Biochemist: The target is the bacterial UPF0235 protein ENG68_01815: MENRLKIKVIPKASRSRVLIKDGRVVVYVTAPPEKGKANREVLKLLKKLTDVGVEIVSGEKSREKIIKFPIEKDEFIRRIEGNG

The starting nanobody, numbered sequentially along its chain, is: QVQLVESGGGSVQAGGSLRLSCAASGYTSSNYAIGWFRQAPGKEREGVAALRRSDGSTYYADSVKGRFTVSLDNAKNTVYLQMNSLKPEDTALYYCAAGLASGSGYLEDYEYVYWGQGTQVTVSA

The predicted pose of the binder on its target:
């Protein structure tokens, strides 16, 4: 069973971080959006915070992306809130 | 931190009714939608109904239109799912969820960040 979640990505931020604002996950990365750089940093950051592999399944060229991960959504969110 | 607690599940004969409750606590803005989802054994979780808190707009899966109604009690910060004319096919674990849903995504589980633990509904023939 794959769990999915919509996230918002903000590239070219001053530092990387993940916040939950207004009922959505917002991922700030320092990399520019070009050539997949921001996407690679997003995946690395989410892996670091949650300790599970994360894939982008939709929206590779969009600031709103759908990701998938192999753990329950509640646990994924708890790890983000506990580490973010 | 939003917490959601479902209640009101149980067993009922086909044709019967149940009302599920989803009590929300913690910080919630008027931008949150509350959605109801269900998962039967061996099936994927599916969106059933949703309510946008800001204006009370409601959304329904085709399979439940005319039978299910979602409503909000603002004073109790509680969303209800009234289920009428229940069928054996409605048997599932029912979850409420909260998130910043938009557009055509009100019944899509990836729009919802916070989830309850679920309440079982069983409809016997």
């Amino acid at each position: 069973m794959e769990n999915r979640l919509k996230i918002k990505v903000i590239p070219k931020a001053s530092r990387s971080r993940v916040l939950i604002k207004d009922g959505r996950v917002v991922v700030y990365v320092t990399a520019p959006p070009e050539k997949g750089k921001a996407n690679r940093e997003v995946l690395k950051l989410l892996k670091k915070l949650t300790d599970v592999g994360v894939e982008i399944v939709s929206g590779e060229k969009s600031r709103e992306k759908i990701i998938k991960f192999p753990i329950e959504k509640d646990e994924f969110i708890r790890r983000i809130e506990g580490n973010g | 931190q939003v917490q959601l607690v479902e209640s009101g599940g149980g067993s009922v004969q086909a044709g019967g009714s149940l009302r599920l409750s989803c009590a929300a606590s913690g910080y919630t803005s008027s931008n949150y939608a509350i959605g109801w989802f269900r998962q039967a054994p061996g099936k994927e979780r599916e969106g059933v109904a949703a309510l946008r808190r800001s204006d009370g707009s409601t959304y329904y899966a085709d399979s439940v239109k005319g039978r299910f109604t979602v409503s909000l009690d603002n004073a109790k910060n509680t969303v209800y799912l009234q289920m009428n004319s229940l069928k054996p096919e409605d048997t599932a674990l029912y979850y409420c969820a909260a998130g910043l849903a938009s557009g055509s995504g009100y019944l899509e589980d990836y729009e919802y960040v916070y989830w309850g633990q679920g309440t079982q509904v069983t409809v016997s023939a």

Structural biologist: All structures and binding effects here are computed predictions, and none is an experimental measurement.

Biochemist: What does Tyr112Glu do in the binder's CDR3?

Structural biologist: It is predicted to be highly deleterious. Tyr112 hydrogen-bonds to the target's Lys73 through its backbone, which glutamate could also do, yet the variant has no reliable placement. Perhaps the ring supports the loop's shape, or the added charge is unwelcome.

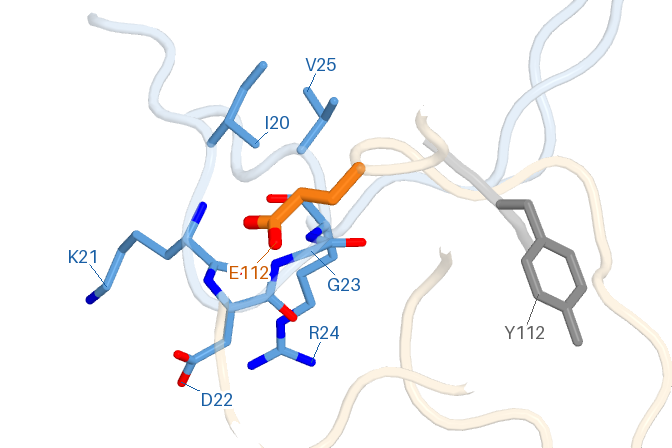
Tyr112Glu overlaid on the parent pose near target residues Ile20 to Val25, with the old side chain gray, the new one orange and target residues blue. Dashes in these pictures mark polar contacts in a single prediction; some don't hold up in repeat predictions, and the text doesn't count them.

Biochemist: And Gly99Leu, also in CDR3?

Structural biologist: Predicted affinity decreases sharply. Gly99 only grazes the target's Gly23, and with leucine no dependable complex emerges. There may be no room for a side chain, or the loop may need glycine's backbone freedom.

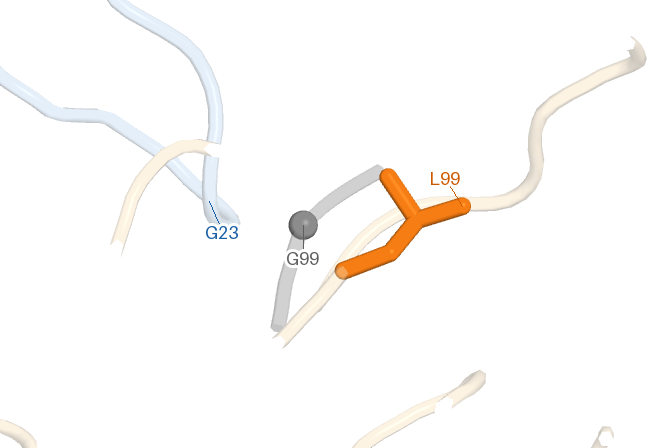
Gly99Leu beside the target's Gly23.

Biochemist: What about Leu100Phe, Tyr110Asp and Glu111Asp together in CDR3?

Structural biologist: They come out far behind in the prediction, with no trustworthy pose. Originally, Leu100 rests against the target's Arg24 and bonds backbone to backbone with Gly23. Tyr110 lies against Arg4, Leu5 and Ile66 and pairs with the backbone of Lys6, while Glu111 forms a salt bridge to that lysine. Losing the ring or shortening the acid could each hurt, but this trial cannot separate the changes.

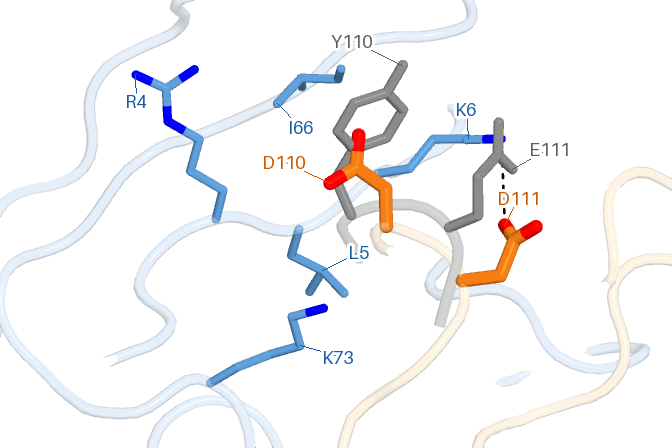
Tyr110Asp and Glu111Asp with the target's Arg4, Leu5, Lys6, Ile66 and Lys73.

Biochemist: How does Tyr112Phe fare?

Structural biologist: It is predicted to be neutral and is not kept. The backbone bond to the target's Lys73 survives, although the binder's Tyr32 loses its packing against Asp22 and Gly23. Set beside the glutamate result, this suggests that the ring matters and its hydroxyl is dispensable.

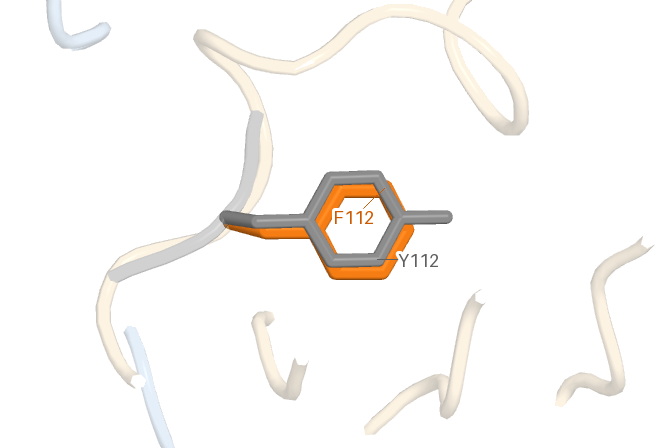
Tyr112Phe, with no target residue close enough to be drawn.

Biochemist: Suppose we combine Ser29Glu in CDR1 with Val113Met and Tyr114Asn in CDR3?

Structural biologist: That is predicted to weaken binding greatly, and the binder's placement becomes uncertain. In the parent sequence, Ser29 brushes the target's Asp22, Val113 nestles against Gly23, Arg24 and Ile77, and Tyr114 touches Ile20 and hydrogen-bonds to Glu81. Charge repulsion, crowding and lost aromatic packing are all plausible, and none is isolated.

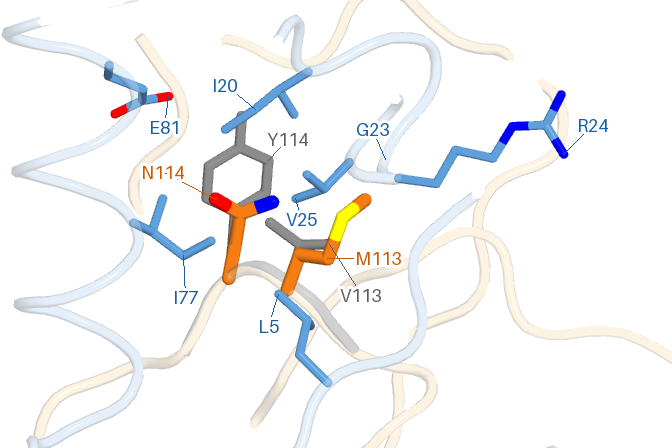
Val113Met and Tyr114Asn overlaid on the parent pose, with target residues including Ile20, Gly23, Arg24, Ile77 and Glu81.

Biochemist: What happens with Asp109Gly in CDR3?

Structural biologist: Predicted affinity increases, and this becomes the parent sequence. Position 109 binds the target's Lys73 through its backbone, so the bond outlasts the side chain. The binder's framework Trp115 also gains contact with Glu2. Glycine may let the loop settle more comfortably, or it may help to remove an acid near the target's Glu2.

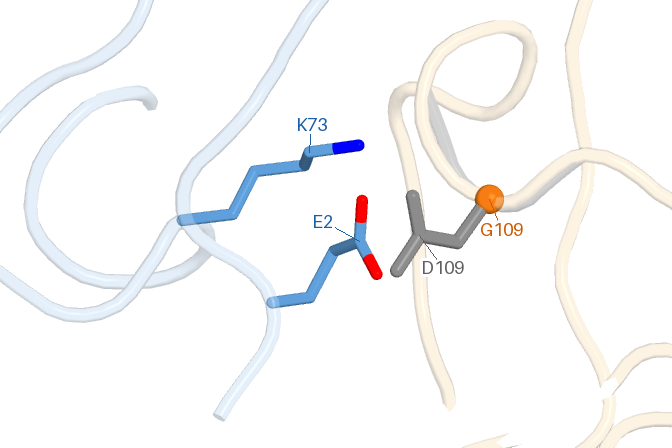
Asp109Gly with the target's Glu2 and Lys73.

Biochemist: And Leu100Phe on its own?

Structural biologist: It is predicted to be harmless but no real gain, so leucine stays. Phenylalanine keeps both the backbone bond to the target's Gly23 and the packing against Arg24, while the binder's Val113 loses touch with Arg24. Either hydrophobic side chain seems to serve.

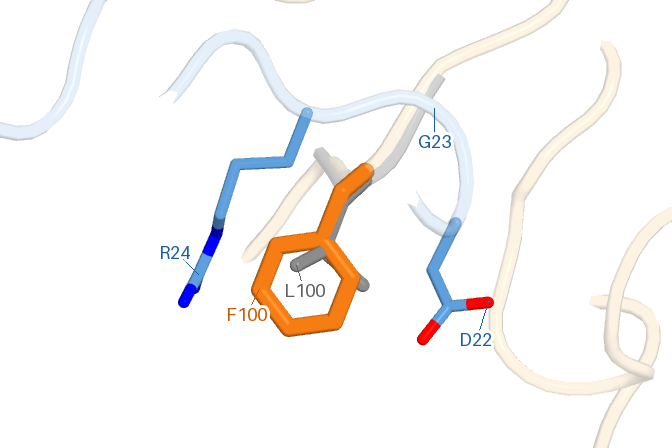
Leu100Phe with the target's Asp22, Gly23 and Arg24.

Biochemist: Next, Tyr32Gln in CDR1 with Gly109Glu and Val113Phe?

Structural biologist: The combination is predicted to be very harmful, and no credible pose results. It replaces the ring lying against the target's Asp22 and Gly23, returns an acid to the position bonded to Lys73, and enlarges the valine beside Ile77. Crowding at 113 is a reasonable suspicion, though any of these could contribute.

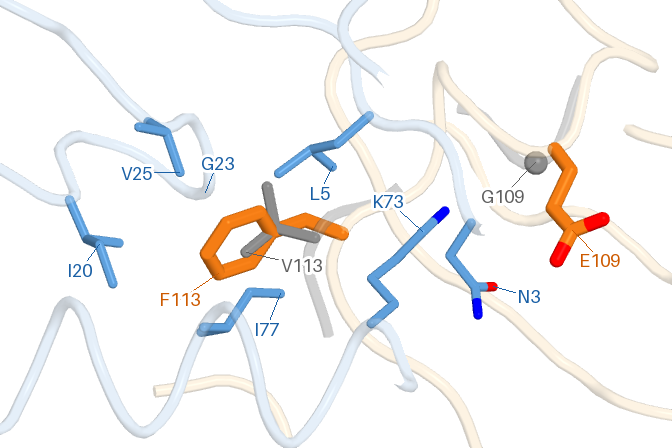
Val113Phe and Gly109Glu with target residues including Leu5, Ile20, Gly23, Lys73 and Ile77.

Biochemist: What about Asn31Arg and Tyr32Gln in CDR1, along with Leu100Phe?

Structural biologist: These come out ahead in the prediction, and all three enter the parent sequence. Asn31 has no steady target contact, whereas Arg31 lies against Asp22 and forms a salt bridge, despite the like charge of Lys21 nearby. Gln32 keeps contact with Asp22 but gives up Gly23, and Phe100 adds Asp22 to leucine's contacts. Elsewhere, the binder's Ser102 loses a hydrogen bond to Lys6, and Trp115 leaves Glu2. The salt bridge is an attractive explanation, especially as Leu100Phe alone is neutral, but Arg31 is not tested separately.

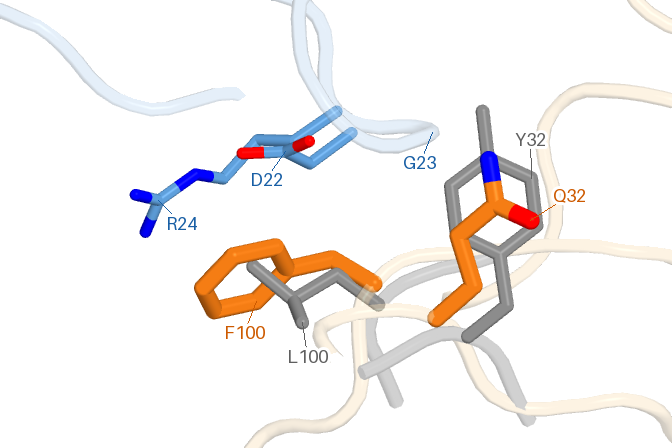
Leu100Phe and Tyr32Gln with the target's Asp22, Gly23 and Arg24.

Biochemist: How does Gln32His compare with that parent sequence?

Structural biologist: Predicted affinity decreases a great deal. Histidine still touches the target's Asp22 and adds a hydrogen bond to the backbone of Gly23. The binder's Trp115 regains Glu2, while Phe100 loses Asp22. These contacts do not explain so large a drop, and they show that an extra hydrogen bond guarantees nothing.

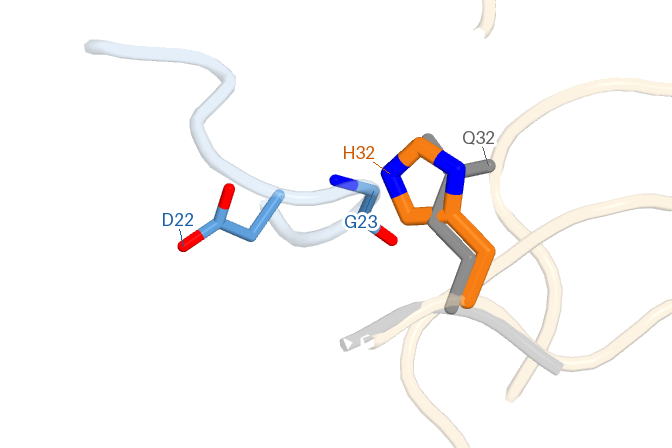
Gln32His with the target's Asp22 and Gly23.

Biochemist: And Gly99Leu, Glu111Asp and Tyr112Phe as a set?

Structural biologist: The set is predicted to be strongly deleterious, leaving the pose unresolved. Gly99Leu, beside the target's Asp22 and Gly23, has that effect alone in an earlier parent sequence, whereas Tyr112Phe is tolerated there. Aspartate at 111 might fall short of Lys6, but the leucine could mask any such cost.

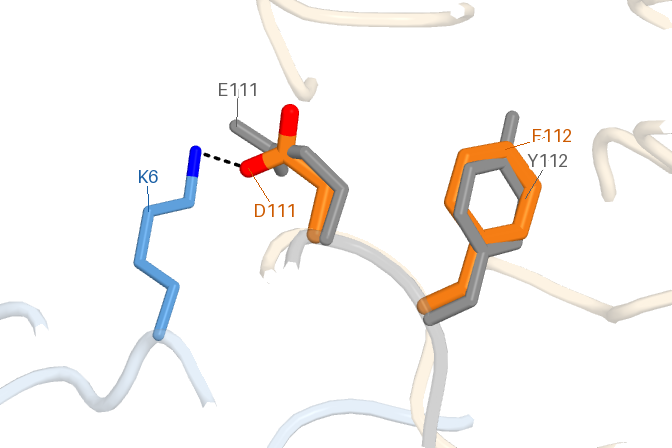
Tyr112Phe and Glu111Asp with the target's Lys6.

Biochemist: What does Ser29Asn do in CDR1?

Structural biologist: It comes out behind in the prediction. Ser29 now hydrogen-bonds to the target's Asp22, and asparagine keeps that bond while adding packing. However, the binder's Arg31 loses its salt bridge and packing with Asp22, and Gln32 loses contact too. The larger side chain seems to gain its hold at its neighbours' expense.

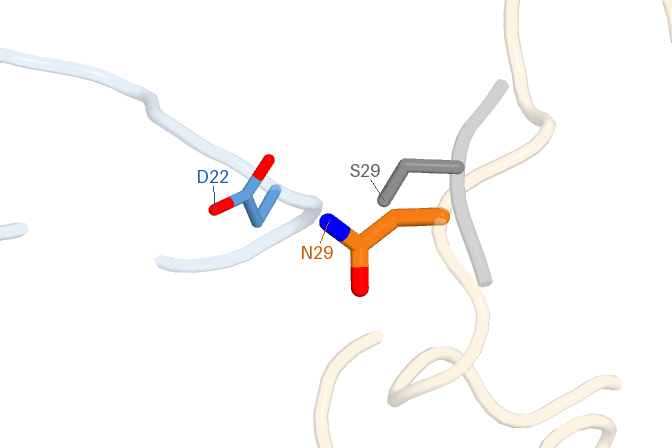
Ser29Asn with the target's Asp22.

Biochemist: What about Tyr110Gly?

Structural biologist: It is predicted to weaken binding severely, with no convincing pose remaining. Glycine could in principle keep the backbone pairing with the target's Lys6, but it has nothing to lay against Arg4, Leu5 and Ile66. The ring probably anchors CDR3 on these strand residues, and glycine may also loosen the backbone.

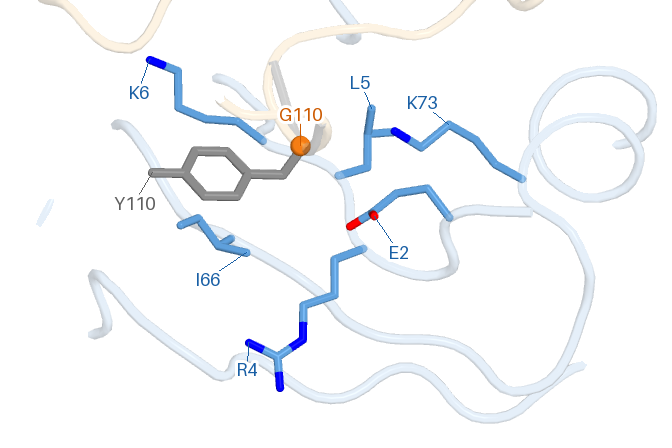
Tyr110Gly overlaid on the parent pose, with target residues including Arg4, Leu5, Lys6 and Ile66.

Biochemist: How do Gly99Asp, Gly109Asp and Tyr112Arg fare together?

Structural biologist: Predicted affinity decreases steeply, and the complex cannot be placed reliably. Charges replace the glycine near the target's Asp22 and both residues whose backbones bind Lys73. This undoes the favorable Asp109Gly change and alters positions that already look sensitive, so the loss cannot be assigned to one change.

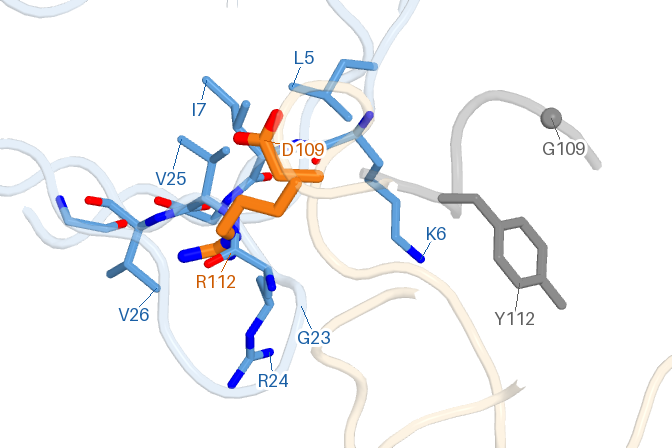
Tyr112Arg and Gly109Asp overlaid on the parent pose, with target residues including Leu5, Lys6, Gly23, Arg24 and Val25.

Biochemist: And Gly99Asn, Ser102Asp and Glu111Thr, all in CDR3?

Structural biologist: They are predicted to be very harmful, with no well-defined pose. Gly99 skims the target's Asp22 and Gly23, and Ser102 skims Lys6. Threonine cannot reproduce Glu111's salt bridge to that lysine, and the new acid at 102 does not rescue the design. Filling position 99 might be damaging enough by itself.

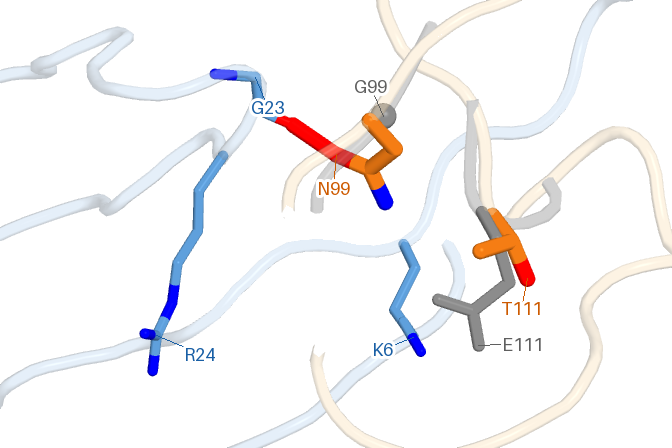
Gly99Asn and Glu111Thr with the target's Lys6, Gly23 and Arg24.

Biochemist: What happens with Glu111Arg alone?

Structural biologist: It comes out far behind in the prediction. Glutamate lies along the target's Lys6 and pairs with its charge, whereas arginine loses both interactions and puts a positive charge beside it. Attraction turning into repulsion is the likely cause.

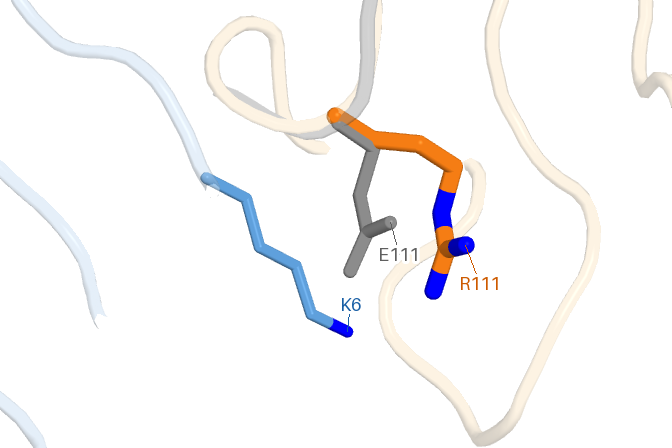
Glu111Arg with the target's Lys6.

Biochemist: And Gly99His?

Structural biologist: It is predicted to be strongly deleterious. Histidine presses against the target's Gly23, which glycine only grazes, and the binder's Trp115 picks up Glu2. But Ser29 loses its hydrogen bond to Asp22, and Arg31 loses its salt bridge and packing there. Bulk at 99 appears to disturb CDR1's hold on this target loop.

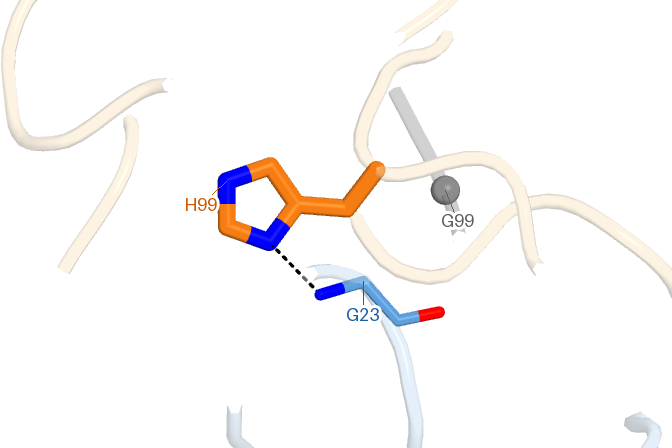
Gly99His with the target's Gly23.

Biochemist: What about Ser29Glu, Gly99Gln and Tyr112Asp?

Structural biologist: Together they are predicted to weaken binding greatly, and no reliable pose is found. An acid replaces the serine bonded to the target's Asp22, position 99 gains bulk near Gly23, and position 112, whose backbone binds Lys73, loses its ring. Each is a plausible liability, but their shares are unknown.

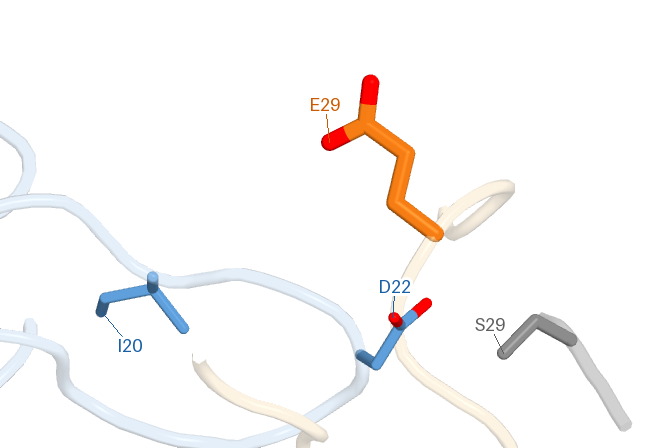
Ser29Glu overlaid on the parent pose, with the target's Ile20 and Asp22.

Biochemist: Which design is best overall?

Structural biologist: The one carrying Asn31Arg, Tyr32Gln, Leu100Phe and Asp109Gly comes out far ahead of the start in the prediction, with a confidently modelled interface. Its sequence is: QVQLVESGGGSVQAGGSLRLSCAASGYTSSRQAIGWFRQAPGKEREGVAALRRSDGSTYYADSVKGRFTVSLDNAKNTVYLQMNSLKPEDTALYYCAAGFASGSGYLEGYEYVYWGQGTQVTVSA

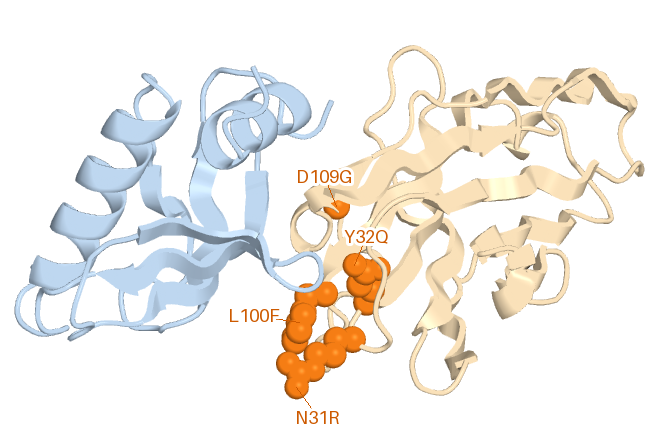
The whole final complex, with the target pale blue, the binder pale orange and the side chains that differ from the start as orange spheres.

Biochemist: So what does this target want from a binder?

Structural biologist: The predictions favor a CDR3 that follows the target's strand from Arg4 to Lys6, with a large side chain like Tyr110 against Arg4, Leu5 and Ile66 and an acid like Glu111 facing Lys6. Toward the helix bearing Lys73, they favor backbone hydrogen bonds, with glycine at binder position 109 and an aromatic ring at 112. Val113 against Ile77, and Tyr114 against Ile20 and Glu81, complete that surface, though neither is changed alone.

At the target's Asp22 and Gly23 loop, they favor a small Ser29, the combination of Arg31 and Gln32, glycine at 99, and leucine or phenylalanine at 100 against Arg24. They argue against a side chain at 99, a positive charge at 111, stripping the ring from 110 or 112, histidine at 32, and new contacts that cost the binder its existing hold on Asp22.